The binder covered a largely hydrophobic surface, formed mostly by β-strands, on an outer membrane protein beta-barrel domain-containing protein from Photobacterium damselae. All structures and binding outcomes described here were computational predictions, not experimental measurements.

Target sequence: MSNLLRLCIISSLFTASATTWAATPSNVIGLNLGYGGLNASTKLKDFDSSDLFDGDLYYRRMFNENFGLEVGYRSSTGGLGSMLISPLTKITDISYYGPHTDLYAYYPLTGGFSLYGKVGINYYKLDYTYQTNIEGKKQQHRITDSELGGEVAAGVEWRYEWLGFNLGYMYSKSDLIETSGIQFGTSIHF

Starting binder sequence: MPLSPPDQREMMQIMLDAFIMMKEKAEKALKKVPDDEKKRKKLELIVSVLEVQERLLREIISQ

Backbone model:
Amino acid sequence: MSNLLRLCIISSLFTASATTWAATPSNVIGLNLGYGGLNASTKLKDFDSSDLFDGDLYYRRMFNENFGLEVGYRSSTGGLGSMLISPLTKITDISYYGPHTDLYAYYPLTGGFSLYGKVGINYYKLDYTYQTNIEGKKQQHRITDSELGGEVAAGVEWRYEWLGFNLGYMYSKSDLIETSGIQFGTSIHF
Amino acid sequence: MPLSPPDQREMMQIMLDAFIMMKEKAEKALKKVPDDEKKRKKLELIVSVLEVQERLLREIISQ
């Protein structure tokens, strides 16, 4: 059982047994799963990838009913296929990962549904493998780079008791990577 | 103004359909990654998480 599944199970075990006399739950632990694409600007060449999946494990503290601060860690898996730079070289194993911090805004609608928005900063690293195959010799080089970036997201959340479910869209941009996609999430509120 | 019960159910169904669609894309991607064990394990985890999320949402909707 991998670490992400263990984290999802652990979050579920925080069940609403924490009901107290306290005010409305102000703490949130959640997991977003994302699907989208990435554009990279590296020293070797600009490249892109589609069908990129990511996971984002976050904690949020709400200051009041509408605003909070969210911190989290996002990790992606590279899309399908590899990028070829030339017949003798290619870029593979594309992924990005790192922390983010966002200001979170929440606007309740009805029936447990709400709109949300986030704006924040991140420090994502981009990992990729640069392969050469010259005269039958295959060489691999793993390259890691990172840049400070900004991000925005918006979507809809549905609350059912201590659980939340969200569907939204995220966009992030730095000098190194530009990524966007649909986000699907589950959260525990306590 | 509260949403009517049919409208709330429709919105919950849209959310469930989005989770199902993402799971299908991940399953399709899993079939296309035969030689990369690391990528395969990550995709398998994503599918597993989406299955749990789908089941949970279905149970809540069907109440």
């Amino acid at each position: 059982m991998s670490n992400l599944l263990r984290l999802c199970i652990i979050s579920s075990l925080f069940t609403a047994s924490a009901t107290t006399w306290a005010a409305t739950p102000s703490n949130v632990i959640g997991l977003n799963l994302g699907y989208g694409g990435l554009n990279a600007s590296t020293k070797l060449k600009d490249f892109d990838s589609s069908d990129l999946f990511d996971g984002d494990l976050y904690y949020r503290r709400m200051f009041n009913e509408n605003f909070g601060l969210e911190v989290g860690y996002r990790s992606s898996t590279g899309g399908l296929g590899s990028m070829l730079i030339s017949p003798l070289t290619k870029i593979t194993d594309i992924s990005y990962y790192g922390p983010h911090t966002d200001l979170y805004a929440y606007y309740p609608l009805t029936g447990g549904f709400s709109l949300y928005g986030k704006v924040g900063i991140n420090y994502y690293k981009l990992d990729y493998t640069y392969q050469t195959n010259i005269e039958g010799k295959k060489q691999q080089h793993r390259i890691t780079d990172s840049e400070l970036g900004g991000e925005v997201a918006a979507g809809v959340e549905w609350r059912y008791e201590w659980l939340g479910f969200n569907l939204g869209y995220m966009y992030s941009k730095s000098d190194l990577i530009e990524t966007s996609g649909i986000q699907f999430g589950t959260s525990i509120h306590f | 103004m509260p949403l009517s019960p049919p409208d709330q159910r429709e919105m919950m169904q849209i959310m469930l359909d989005a989770f199902i669609m993402m799971k299908e894309k991940a399953e399709k991607a899993l079939k296309k990654v035969p030689d990369d064990e690391k990528k395969r394990k990550k995709l398998e985890l994503i599918v597993s998480v989406l299955e749990v999320q789908e089941r949970l949402l279905r149970e809540i909707i069907s109440q």

The 63-residue minibinder laid two helices across this surface. At one end, its M11, M12 and I60 met an aromatic patch made of the target's F113, W158 and Y160. In the middle, binder M15, F19 and M22 covered target F165, F184 and L33, and at the far end several binder side chains surrounded target F53. Each candidate was made from the current lead, the best design up to that point, and compared with it. All mutations were in the binder.

## Candidate 1: position 57

L57->K, in the second helix, ranked worse than the starting design. The leucine had rested against the target's W158 and F165, and with lysine the complex could not be modelled reliably. A charged amine was probably a poor substitute beside these nonpolar rings.

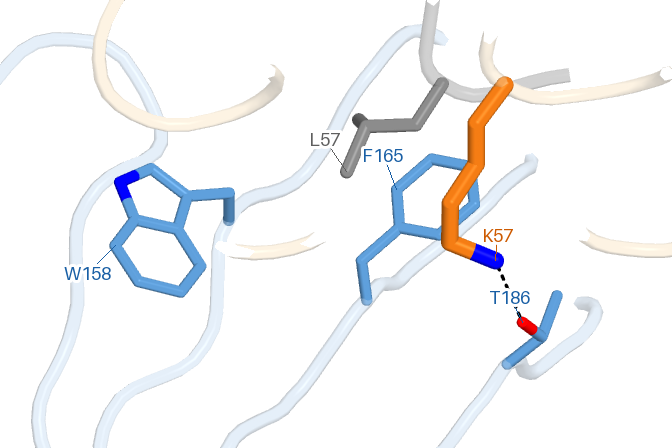
Binder mutation L57->K near target W158, F165 and T186, with the old side chain in gray, the new one in orange and target residues in blue. Only one of the repeated predictions is pictured each time, with dashes for its possible hydrogen bonds; some don't hold up in repeat predictions, and the text doesn't count them.

## Candidate 2: positions 26, 36 and 45

The predicted effect of A26->I, D36->T and L45->Y together was negative. Binder A26 had lain against target F53, loop residue D36 had been near the like-charged target D93, and L45 had made no consistent contact. No dependable binding arrangement emerged. Isoleucine may have crowded F53, but the three mutations could not be judged separately.

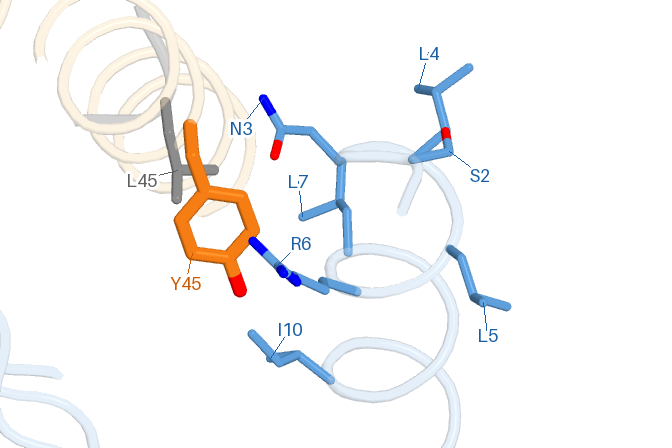
Binder mutation L45->Y with target residues S2 to L7 and I10.

## Candidate 3: position 19

F19->A, in the first helix, produced a large predicted gain. Alanine still touched the target's F184, as phenylalanine had. Binder A18 lost its contact with that ring, while Q53 and L57 on the second helix now reached it. Removing the bulky side chain plausibly let F184 settle between the two helices. This candidate became the current lead.

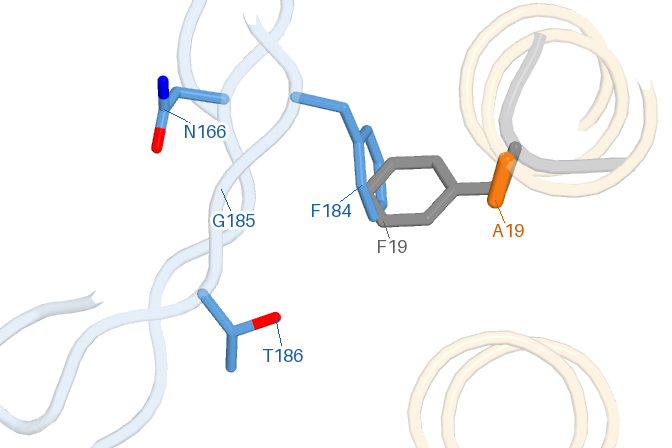
Binder mutation F19->A beside target N166, F184, G185 and T186.

## Candidate 4: position 53

Q53->E left the ranking essentially unchanged. Glutamate, which has nearly the shape of glutamine and also accepts hydrogen bonds, kept the bond to target T186 and the contact with F184, though it packed less against T186. Elsewhere, binder K39 gained a hydrogen bond to the backbone of target G79, and L57 drew away from F184. The current lead retained glutamine.

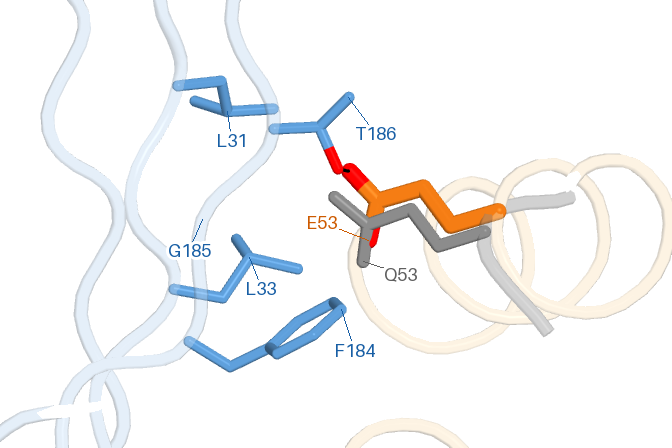
Binder mutation Q53->E among target L31, L33, F184 and T186.

## Candidate 5: position 14

I14->V was neutral in the prediction. Both side chains only grazed target L167 from the first helix, so losing a methylene group presumably mattered little. The mutation was not kept.

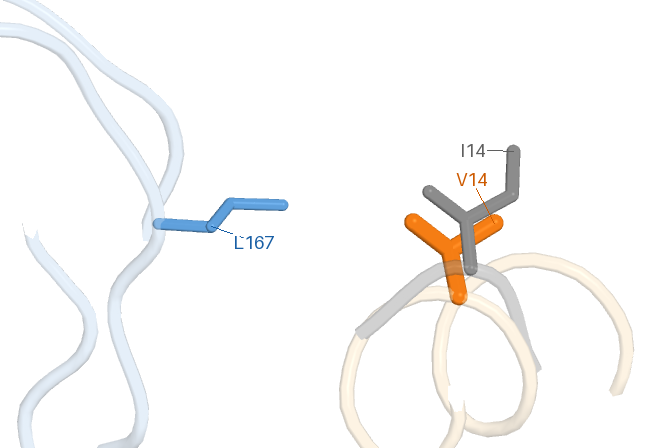
Binder mutation I14->V next to target L167.

## Candidate 6: position 25

K25->Y was expected to reduce affinity. Tyrosine met the same target rings as lysine, Y35 and F53, so an added aromatic group in the first helix brought no new partner. Binder M22 lost target Y35 and L57 lost F184, but both contacts had also lapsed in neutral candidate 4, leaving the decline without a clear explanation.

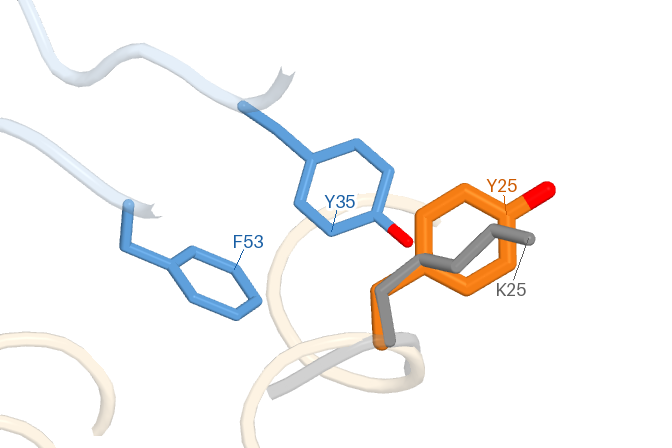
Binder mutation K25->Y against target Y35 and F53.

## Candidate 7: positions 18, 36 and 42

A large predicted loss followed A18->R, D36->E and K42->N. Each new residue kept its predecessor's target neighbour: R18 lay against L167, E36 remained near the like-charged D93, and N42 touched T77. Farther away, binder I60 lost target W158. Placing a long, charged arginine on a leucine was one plausible cost, although no mutation was tested alone.

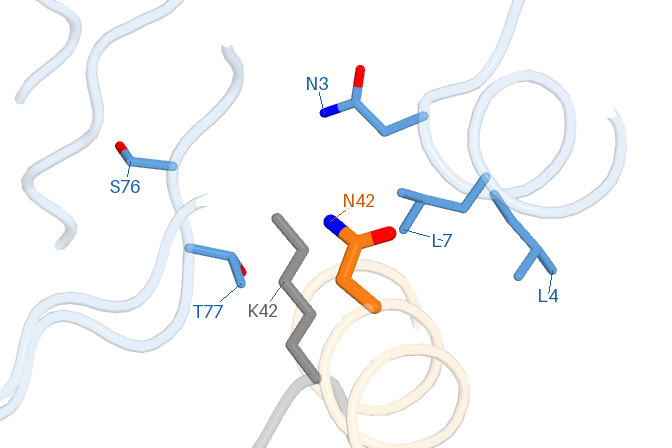
Binder mutation K42->N with target S76, T77, N3, L4 and L7.

## Candidate 8: positions 18, 53 and 60

The combination of A18->G, Q53->S and I60->A ranked worse. Glycine scarcely reached target L167. Serine touched F165 and F184 but gave up the hydrogen bond to T186, and alanine retained W158 while losing Y160 and F165. New contacts elsewhere evidently did not compensate for shortening all three side chains, and glycine may also have destabilized the first helix.

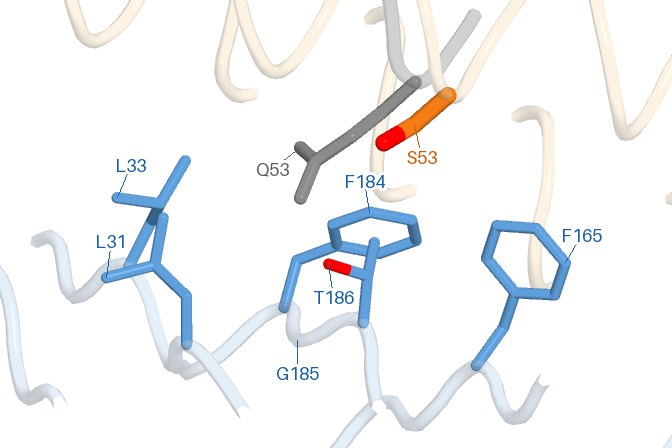
Binder mutation Q53->S near target L33, F165, F184 and T186.

## Candidate 9: position 15

M15->S was expected to reduce affinity sharply. From the first helix, methionine had spanned the target's F165, N166, L167 and F184. With serine, the model found no convincing placement for the binder. A short polar side chain probably could not fill this mostly nonpolar site, which suggested that M15 was a central anchor.

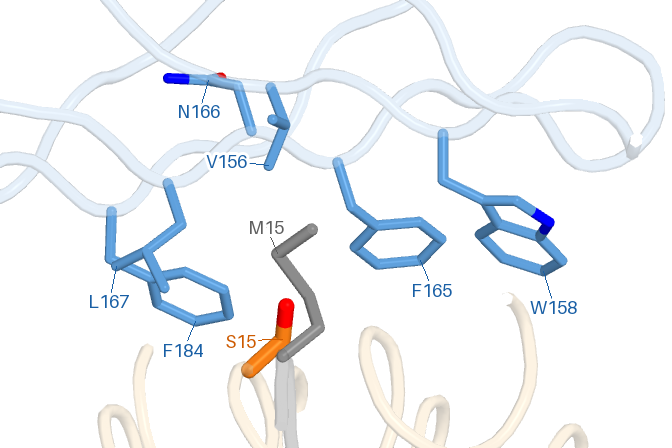
Binder mutation M15->S facing target F165, N166, L167 and F184.

## Candidate 10: position 12

For M12->Y, the predicted effect was strongly negative. In the current lead, this first-helix methionine fitted against target F113 and W158, whereas the tyrosine complex was too uncertain to interpret. The rigid, hydroxyl-bearing ring may have been too large for the space beside them.

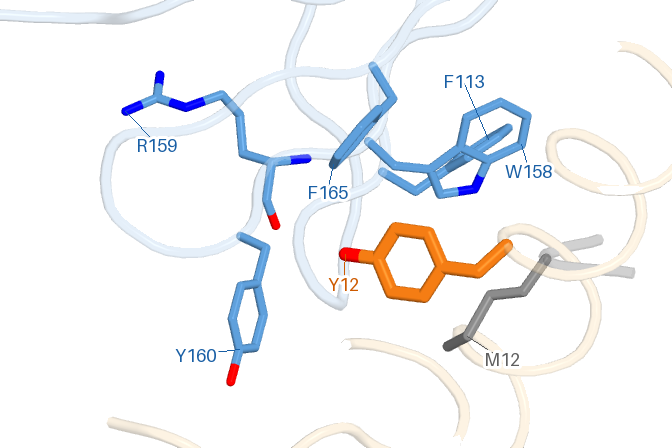
Binder mutation M12->Y near target F113, W158, Y160 and F165.

## Candidate 11: positions 1, 46 and 56

M1->S, I46->M and L56->I together gave a predicted gain. In the second helix, I46 had touched only target F53, while the longer, flexible methionine also reached L33 and D54. I56 made lighter contact with target L163 and F165 than leucine had, and S1 brushed G111 where M1 had lacked a stable partner. The wider reach of M46 was a plausible but unproven source of the gain. All three mutations entered the current lead.

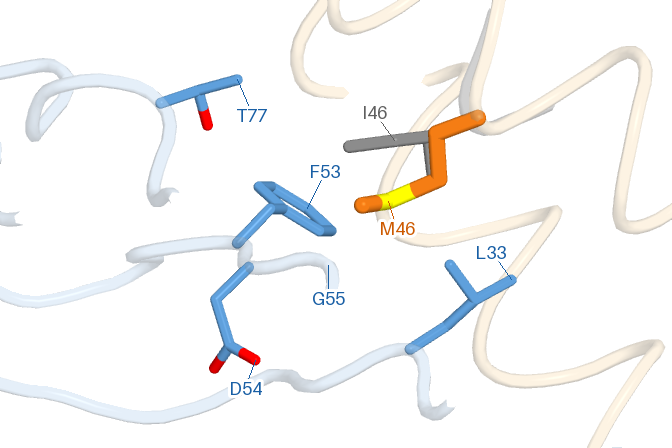
Binder mutation I46->M with target L33, F53, D54 and T77.

## Candidate 12: positions 15, 19 and 57

With M15->E, A19->V and L57->M, the design ranked far worse. The original residues had covered the hydrophobic centre of the target, including V156, F165, L167 and F184, and their replacements yielded no trustworthy complex. Burying a carboxylate at position 15 was the likeliest problem, given the result with serine, though the other mutations may have contributed.

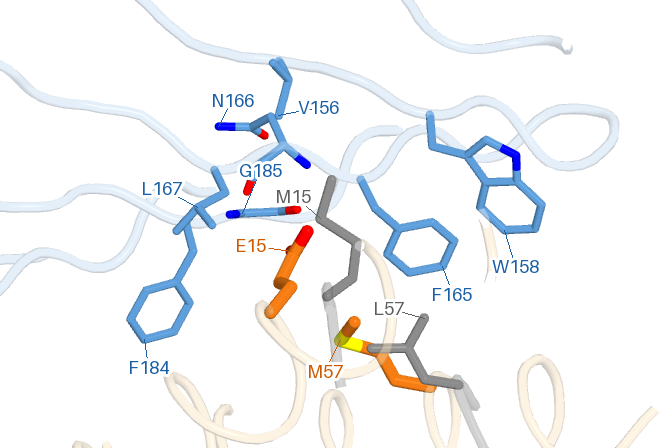
Binder mutations M15->E and L57->M near target V156, W158, F165, L167 and F184.

## Candidate 13: position 2

P2->H made no appreciable difference to predicted affinity. Histidine lay against target T110 just as proline had, suggesting that this position in the terminal loop was tolerant. Proline stayed in the current lead.

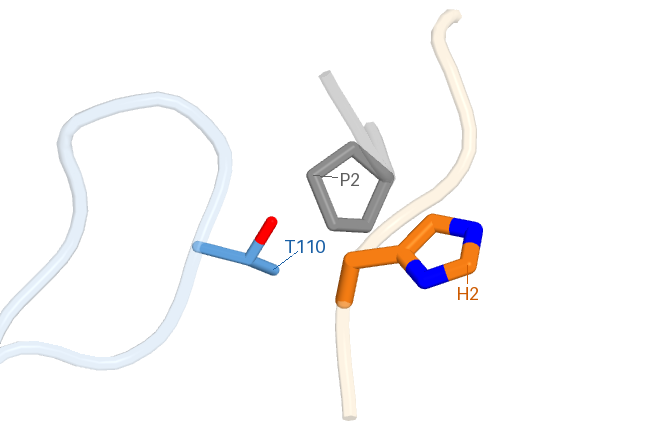
Binder mutation P2->H beside target T110.

## Candidate 14: position 12

M12->L was expected to enhance affinity. Methionine by this stage touched only target W158, whereas leucine engaged both W158 and F113. Binder Q8 also gained target G111 and F113, and M15 gained W158, although P2 and L3 left T110 and M22 left F184. A compact, branched aliphatic group seemed to fit where tyrosine had not. This candidate became the current lead.

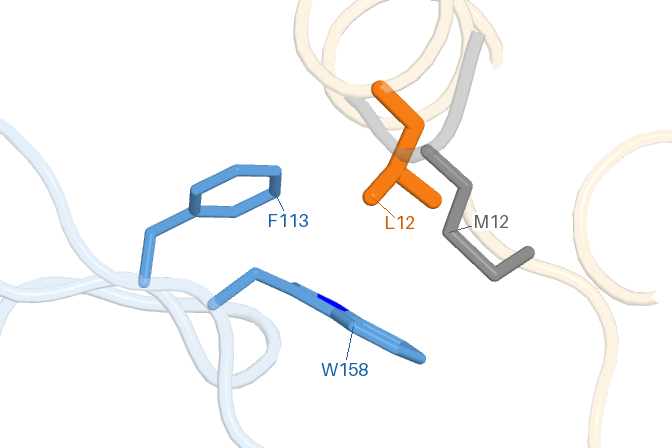
Binder mutation M12->L with target F113 and W158.

## Candidate 15: positions 11, 43 and 60

M11->L, L43->F and I60->A resulted in a predicted loss. Their target partners were unchanged: F113 for position 11, F53 and T77 for position 43, and W158 for position 60. Binder M15, however, lost target V156 and E157, which may have outweighed new contacts made by binder L3. I60->A had also been part of the lower-ranked candidate 8, but was never isolated.

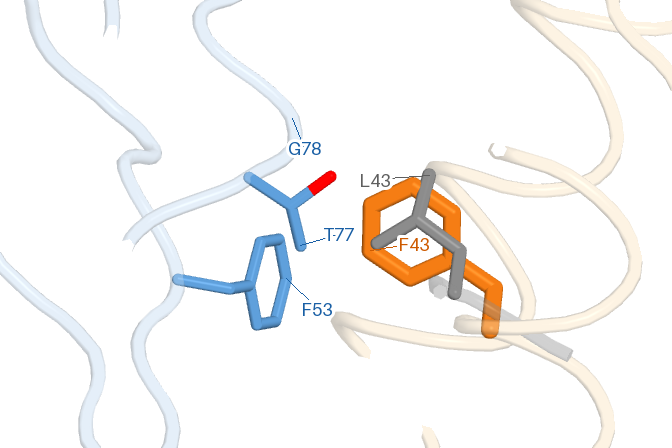
Binder mutation L43->F near target F53, T77 and G78.

## Candidate 16: position 29

A29->M ranked about level with the current lead. Alanine had touched target F53 from the first helix, and methionine extended to D51, G79 and L80 as well. These extra contacts at the rim brought no predicted benefit, and the mutation was not adopted.

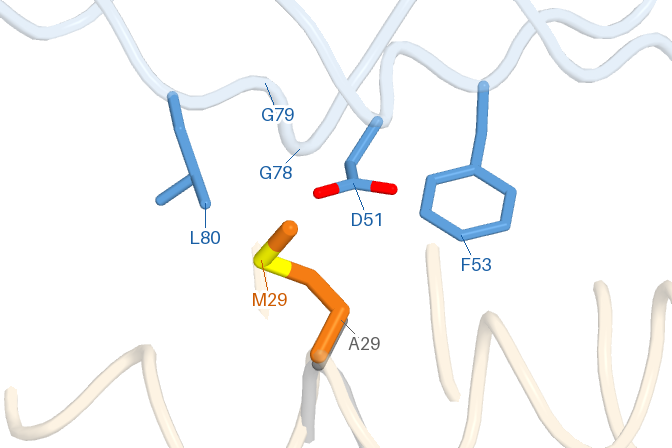
Binder mutation A29->M with target D51, F53, G79 and L80.

## What the predictions favored

Candidate 14 was the best design overall. It carried M1->S, M12->L, F19->A, I46->M and L56->I, ranked far better than the starting binder and had a confidently modelled interface.

Final binder sequence: SPLSPPDQREMLQIMLDAAIMMKEKAEKALKKVPDDEKKRKKLELMVSVLEVQERILREIISQ

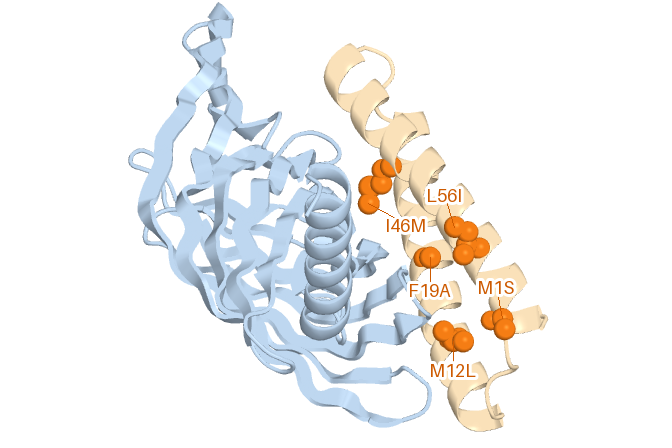
The final complex, with the target in pale blue, the binder in pale orange and side chains that differ from the start as orange spheres.

On this target, the predictions favored nonpolar side chains sized to fit around its aromatic rings. The clearest preferences in the binder were methionine at 15 across target V156, W158, F165 and L167, leucine at 12 against F113 and W158, a small alanine at 19 over F184, and leucine at 57 against F165 and F184. Binder M22, L43, M46 and L50 extended this cover over the target's L33 and F53 region, although their individual contributions were not established. At binder position 53, glutamine and glutamate served comparably in hydrogen bonding to target T186.

The predictions disfavored a short polar residue at 15, a positive charge at 57, and the aromatic residues tried at 12, 19 and 25. Combinations that put charge at 15 or 18, or shortened several interface residues at once, also ranked worse. Mutations at the peripheral positions 2, 14 and 29 changed little, so a close fit in the hydrophobic centre appeared to matter more than added contact at the edge.